# Minibinder design against a Pseudomonas aeruginosa LLM class flavin-dependent oxidoreductase

Target sequence: MSIELRGGVRASAVIGDSAFARQAARFLPDTRSRAVSAFDIQQKARLEEADGLDGALFTVSAAWPDPWLVAGWALAAAPRLRATVAHRPGSAQPTVAARALATLDGLSNGRAGVHLVIGSSDADVRRDGDFADKDERYRRAVEYLEVFTRALESREPFDYHGEFYRLEDAGSGFLPIQRPRRRYPLAAPRRRHNAWRCASPTSTPATSPAPRRPRSSSAG

Starting binder, 65 residues: MKLFSEYDVIPVDIKDLPKDDSDKPMPLEIFFDDGEFVGTVYIPAQVLNRDEPRPLYIFINLDDD

The predicted pose of the binder on its target:
Amino acid sequence: MSIELRGGVRASAVIGDSAFARQAARFLPDTRSRAVSAFDIQQKARLEEADGLDGALFTVSAAWPDPWLVAGWALAAAPRLRATVAHRPGSAQPTVAARALATLDGLSNGRAGVHLVIGSSDADVRRDGDFADKDERYRRAVEYLEVFTRALESREPFDYHGEFYRLEDAGSGFLPIQRPRRRYPLAAPRRRHNAWRCASPTSTPATSPAPRRPRSSSAG
Amino acid sequence: MKLFSEYDVIPVDIKDLPKDDSDKPMPLEIFFDDGEFVGTVYIPAQVLNRDEPRPLYIFINLDDD
């Protein structure tokens, strides 16, 4: 099991940090994110590159700019930066998403990645017209991942006949520069992360309580 | 380089971290919700000392050893 540290590039920023600002952002569109700034994306991408982290996460919400496009702009401006795009299965057809990833990978000369997000709130997915419940979204995501992975790997056309997806003669032969490792085991049981705590080189480790952590769905 | 793997992603708000003016990386110990230790990640001092908060995420690869 490996652990990586990633930064992020958001096309919008939260003004202030108060409980009021956070509550308002939940119920109203972030008006500061209505205009996407190429300069802001470029500046933030270069800062993330300079940090020497493992890369940047480009997060997804119905209330935010498109993470594929923001990642494309960022990777063009920061030639060593690696991107992981958070993507919700079902927000696009799986073959369309596979082409977006392959395109980003090609344009970036092998610096693209994807993180599939299943735990989005019902409210956020409904903003994009997805009214499936979480159980149905999970079952659909299993099929989504199967098609998505085949589209990224297959040099030959393929058919698919599932509960949620039916494809005939799918696959363009347009593949990423990078190769997917192995099957993405979406159906495997998921652990929930509990917490993190700071370990001080000079302190007794048992005296540092674990801080509270956010729920897992917010990153994607 | 991996095109994708299954990750768990933990957002880190730098404001929730202890204040530390040292130039040394800050170690964070990571646990599952059942208390099992996952590992340690080191946050660079330059990330901790930024004037403007920027997103920080811990990625745990769930399907690879």

## The site

The starting binder paired backbone to backbone with two strands of the oxidoreductase: binder residues 57–61 ran along target Ser2–Arg6, and binder residues 27–33 along target Arg192–Ala199. Binder Arg50 and Arg54 faced the target helix bearing Glu48 and Asp51, while the binder's N-terminal segment lay near target Val114, Phe148 and Tyr184.

All structures and outcomes here came from computation, not experiment. Each variant was built on, and compared with, the template, meaning the best design at that point.

## The paired strands and adjoining loops

Variant Y7F/Y57F was predicted to be affinity-preserving and was not kept. Without their hydroxyls, binder residues 7 and 57 lost hydrogen bonds to target Glu4 and Arg10, respectively. Binder Phe57 still paired with the backbone of target Arg6 and rested against Gly7 and Leu57, suggesting that the hydroxyls were dispensable.

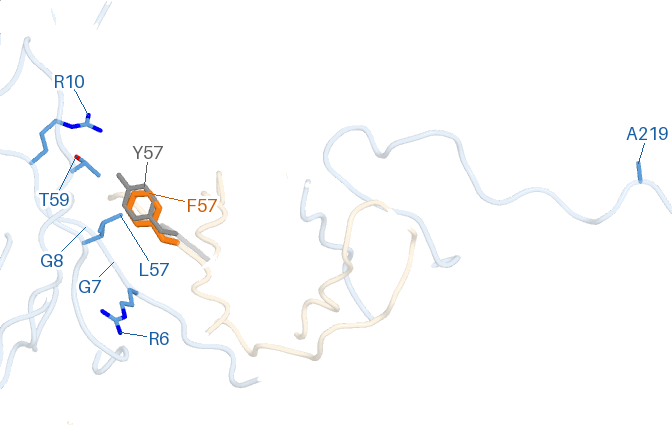
Y57F near target Arg6, Arg10 and Leu57, with the old side chain gray, the new one orange and target residues blue. Only one of the repeated predictions is pictured each time, with dashes for its possible hydrogen bonds; the description keeps to bonds found in a majority of the models.

S5R/D33E amounted to a predicted upgrade to binding and became the template. Binder residue 5 lost a backbone hydrogen bond to target Tyr184 and brought its positive charge near target Arg181. Binder Glu33 touched target Arg192 and His193 but lacked the aspartate's backbone bond to Arg192. These changes hardly explained a gain, though a new salt bridge from binder Lys2 to target Glu4 may have helped.

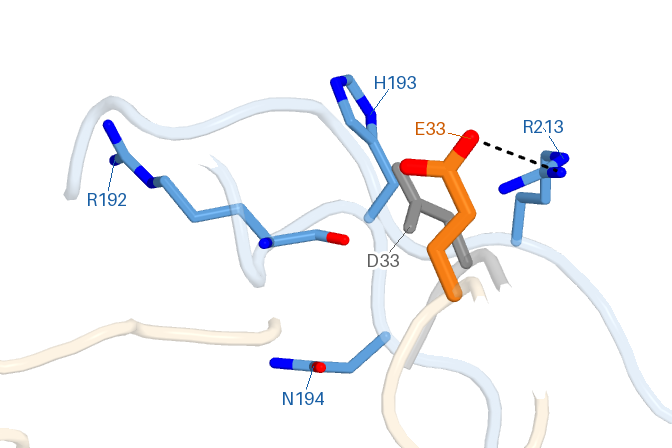
D33E beside target Arg192, His193 and Asn194.

Swapping in R54E/L56M/F59H gave a far weaker predicted binder. Binder Arg54 had formed salt bridges with target Glu48 and Asp51; glutamate turned to target Arg10 and Lys44 instead. Binder Met56 retained the contact with target Leu5, while binder His59 kept its backbone pairing but lost packing against target Glu4 and Thr84. The pose shifted. Charge reversal beside an acidic patch was a plausible cause, but was not isolated.

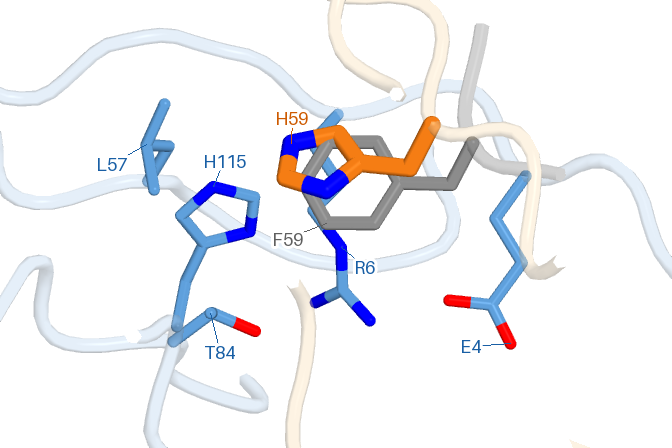
F59H among target Glu4, Arg6, Leu57 and Thr84.

As a result of V12Q/F31Q/F59Q, computed affinity decreased. Binder residue 12 had no stable contact before or after. Binder Phe31 had bonded to the backbone of target Ala195 and lain against Arg197, whereas glutamine only grazed them. Binder Gln59 lost target Leu57 and Thr84, and the binder moved. Flexible polar side chains probably covered these surfaces less well than aromatic rings.

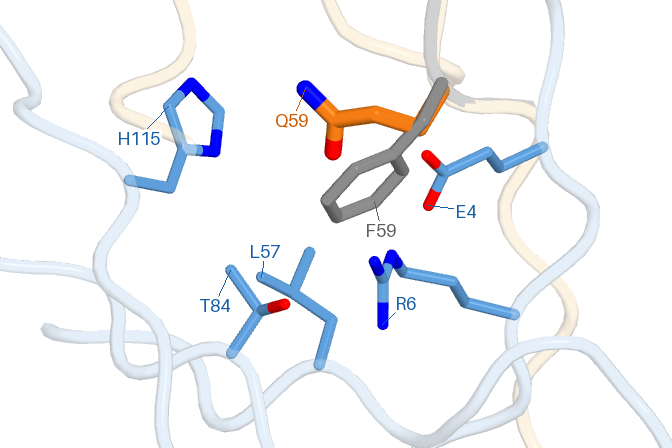
F59Q with target Glu4, Arg6, Leu57 and Thr84.

## The acidic helix

With R50L, the binder was predicted to hold the target far less firmly. Binder Arg50 had made a salt bridge to target Asp51, and with leucine there the binder could not be placed reliably. This lone replacement indicated that the arginine mattered, most likely for its charge.

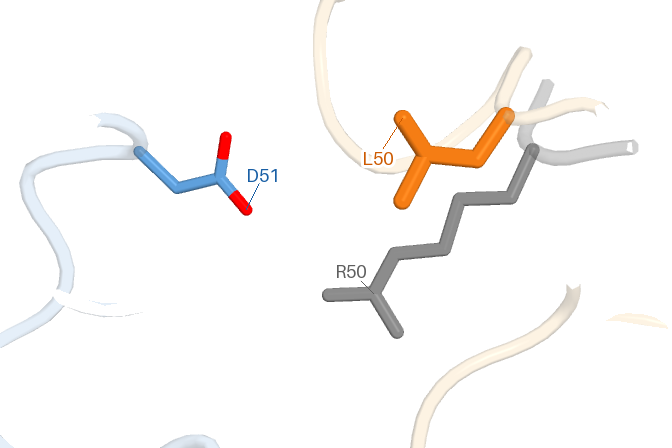
R50L and target Asp51.

Variant L3V/R50Y was classed as strongly affinity-lowering in the prediction. Binder Tyr50 leaned on target Leu47 instead of pairing with Asp51. Binder Val3 left the leucine's site around target Leu101 and Pro176 to sit against Val114, Leu116 and Tyr184, while binder Phe4 lost target Val114 and Phe148. Either replacement could have contributed.

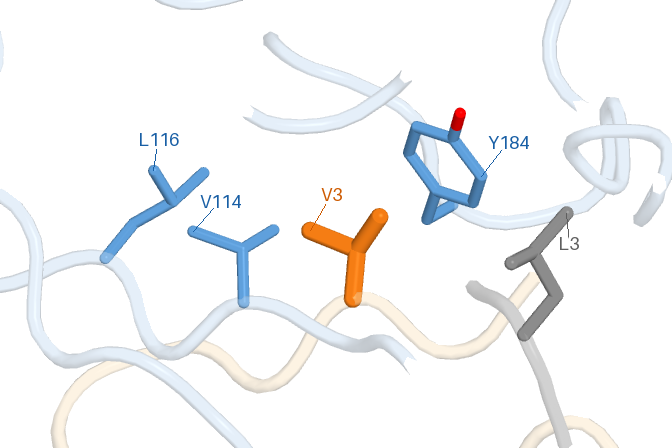
L3V near target Val114, Leu116 and Tyr184, with the old binder laid onto the new pose.

R54Y/L56Q represented a large downgrade to modelled binding. Binder Tyr54 stayed against target Leu47 but could not reproduce the salt bridges to Glu48 and Asp51. Binder Gln56 merely brushed target Leu5, where leucine had made a hydrophobic contact. Charge pairing and nonpolar packing were lost together, so their costs could not be separated.

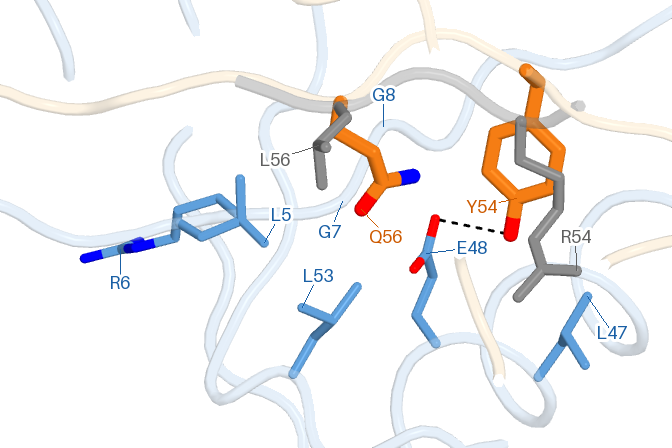
R54Y/L56Q near target Leu5, Leu47 and Glu48.

Swapping in Y7F/R50M left a binder expected to be much weaker. Binder residue 7 only skimmed target Glu4, Arg6 and His115 in either form. Binder Met50 traded the salt bridge with target Asp51 for contact with Leu47. Since Y7F had been tolerated in an earlier pair, and every uncharged residue tried at position 50 accompanied a large loss, R50M was the likelier cause.

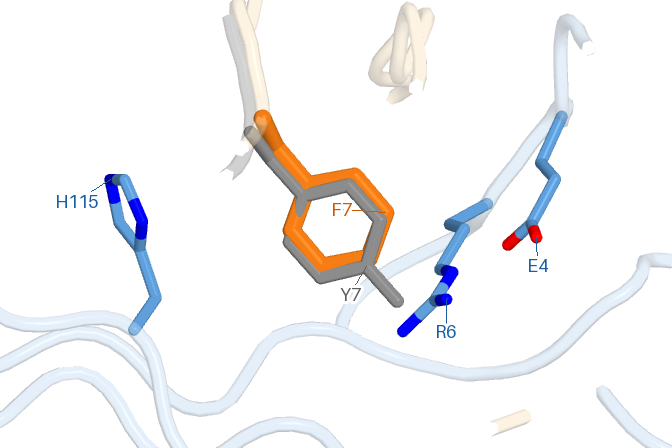
Y7F near target Glu4, Arg6 and His115.

## The ends of the paired strands

As a result of P27L, predicted affinity fell. Binder Pro27 had nestled against target Ala199 and shared a backbone hydrogen bond with it; leucine made no lasting contact. Proline restricts its own backbone, and may have held this end of the strand in position for pairing.

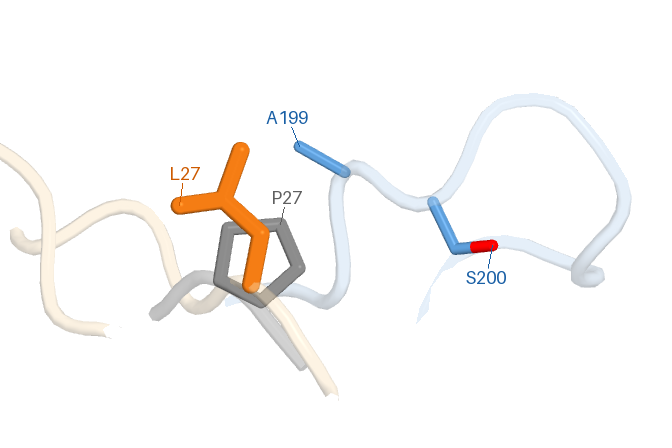
P27L beside target Ala199 and Ser200.

With I60Y, the modelled binder held the target less firmly. Binder Ile60 had touched target Met1 and Asn194, spanning both paired segments. Tyrosine kept Met1 but exchanged Asn194 for target Ile3. The large ring may have fitted this junction poorly.

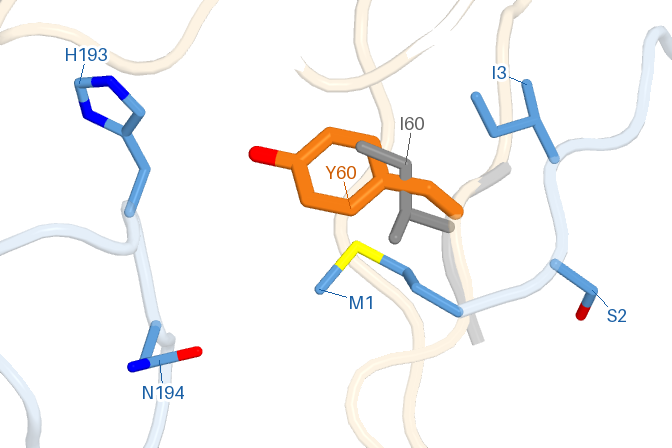
I60Y among target Met1, Ile3 and Asn194.

## The N-terminal segment and outer loop

Variant F4V/Y7Q was predicted to be affinity-lowering. Binder Phe4 had occupied a hydrophobic pocket formed by target Val114, Leu116, Leu145, Phe148 and Tyr184. Valine instead made backbone hydrogen bonds along target Val114–Leu116, and binder residue 7, previously in marginal contact, met target Pro189 as the pose changed. The new bonds apparently did not make up for the missing ring, although Y7Q may have shared the blame.

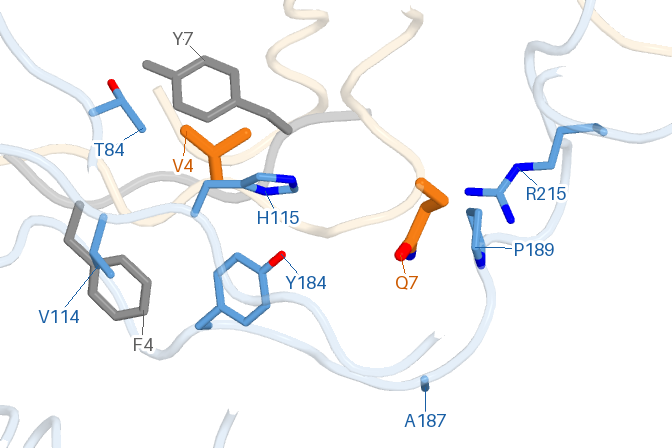
F4V/Y7Q near target Val114, His115, Tyr184 and Pro189, with the old binder laid onto the new pose.

D20N was a neutral replacement for predicted binding, and the template stayed. Binder Asp20 had scarcely reached target Thr202, and asparagine found no regular partner. The salt bridge from binder Lys2 to target Glu4 also disappeared without evident cost, which argued against its importance.

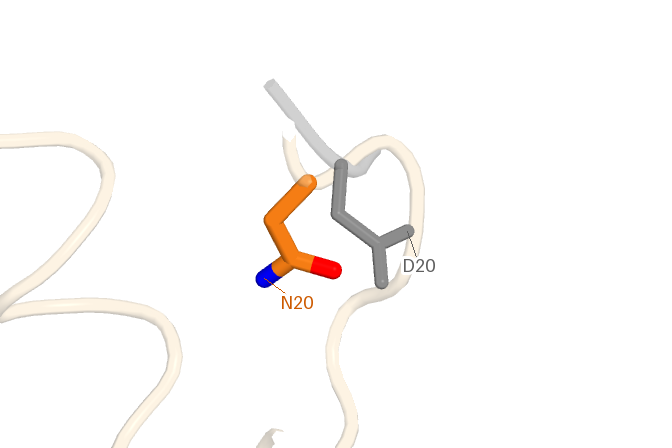
D20N, with the old binder laid onto the new pose and no target residue near enough to draw.

Swapping in M1D produced a stronger predicted binder, which became the template. Binder Met1 had rested on target Gln178; aspartate formed salt bridges with target Arg181 and Arg183, plus a backbone hydrogen bond to Arg181. Binder Leu3 moved from target Leu101 and Val114 to Thr149, Leu152 and Glu153. The negative charge plausibly anchored the terminus to this basic loop.

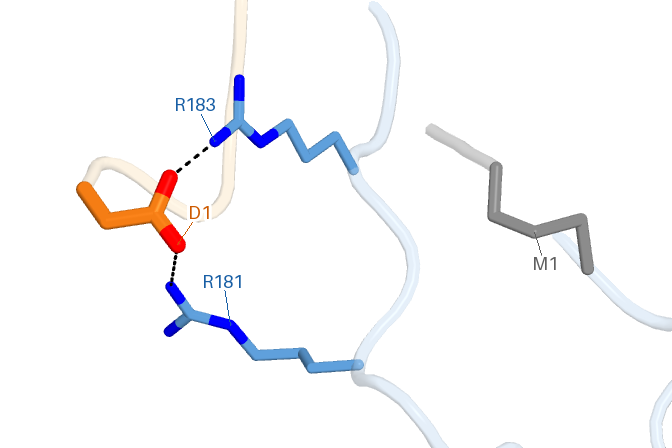
M1D beside target Arg181 and Arg183, with the old binder laid onto the new pose.

After E6T/P18Y, computed affinity held, and neither replacement was adopted. Binder Thr6 contacted target Ala188 as glutamate had. Binder Tyr18 largely lost the proline's contact with target Cys198, but binder Asp16 gained a salt bridge to target Arg212, perhaps offsetting it.

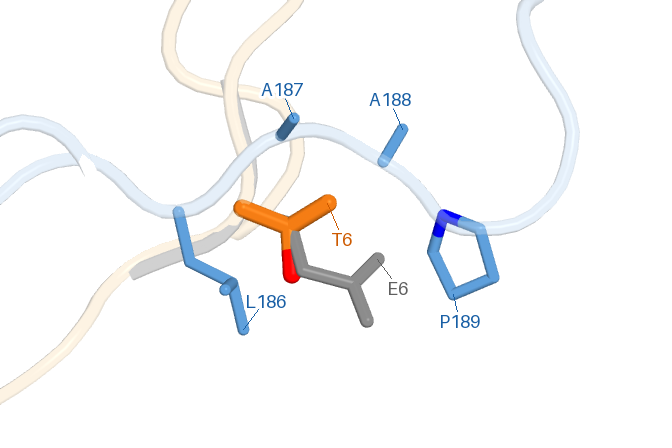
E6T along target Leu186, Ala187, Ala188 and Pro189.

## The sheet and its turns

With P11A/E33Q/P44A, the binder was expected to hold the target much less firmly. In the template, binder Glu33 had paired with the backbone of target His193, binder Pro44 had lain against target Leu53, and binder Pro11 had no consistent contact. The variant yielded no trustworthy pose, so contacts could not explain the loss. Removing the prolines may have loosened the fold, or the lost charge may have mattered.

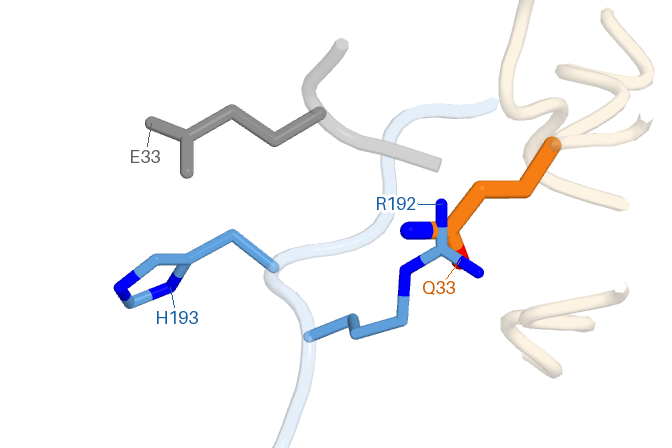
E33Q near target Arg192 and His193, with the variant laid onto the earlier design's pose.

Variant D8V/M26L/I60V was predicted to be affinity-enhancing and was carried forward. Binder Val8 gave up the aspartate's hydrogen bond to target Asn194, binder Leu26 kept the contact with target Cys198, and binder residue 60 remained only loosely in touch with the target's N-terminus. Elsewhere, binder Tyr7 gained packing against target Glu4, and binder Phe59 against target His115. Valine favors strand conformations and might have settled the sheet, but no single replacement could be credited.

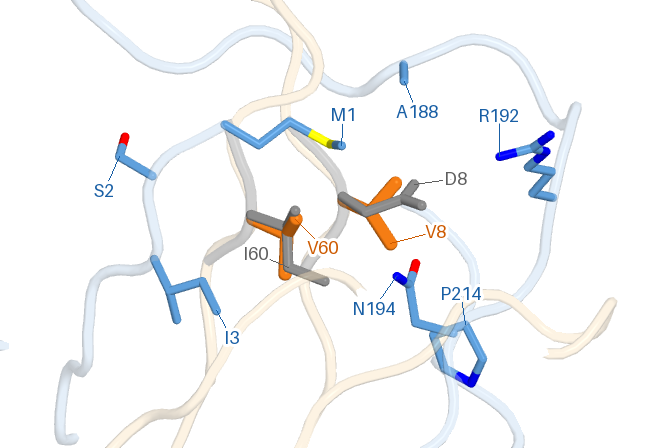
D8V/I60V near target Met1, Ser2, Ile3, Ala188 and Asn194.

## The assembled interface

That last variant was the best overall. It carried M1D/S5R/D8V/M26L/D33E/I60V and was predicted to bind far better than the starting binder, with a confidently modelled interface.

Final binder: DKLFREYVVIPVDIKDLPKDDSDKPLPLEIFFEDGEFVGTVYIPAQVLNRDEPRPLYIFVNLDDD

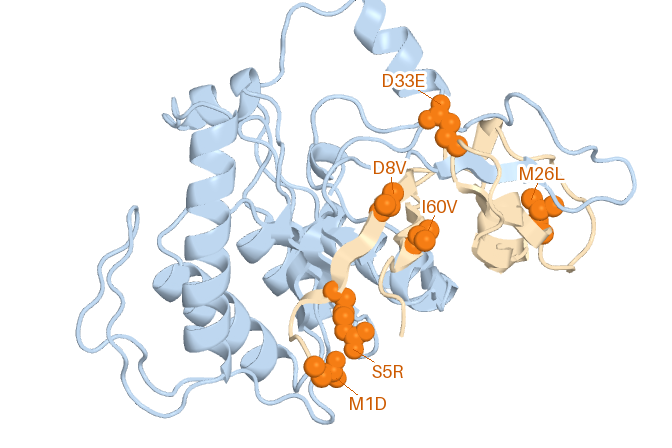
The final complex, with the target pale blue, the binder pale orange and side chains that differ from the start as orange spheres.

## What the target wants from a binder

The predictions favored backbone pairing along both target strands, supported by proline at binder position 27 and aromatic rings at 31, 57 and 59, with either tyrosine or phenylalanine serving at 57. They also favored binder Phe4 in the pocket around target Phe148, and binder Leu56 against target Leu5.

The preferred charges complemented the target: arginines at binder positions 50 and 54 facing target Glu48 and Asp51, and aspartate at binder position 1 facing the loop around target Arg183. Evidence was clearest for binder positions 1, 27, 50 and 60, each changed alone; the other preferences rested on combined replacements.

On the binder, the predictions disfavored removing either of those arginines, replacing Pro27 with leucine, or putting a bulky ring at position 60, where valine or isoleucine fitted. Variants that shrank Phe4 or put polar side chains at 31, 56 or 59 also fared worse.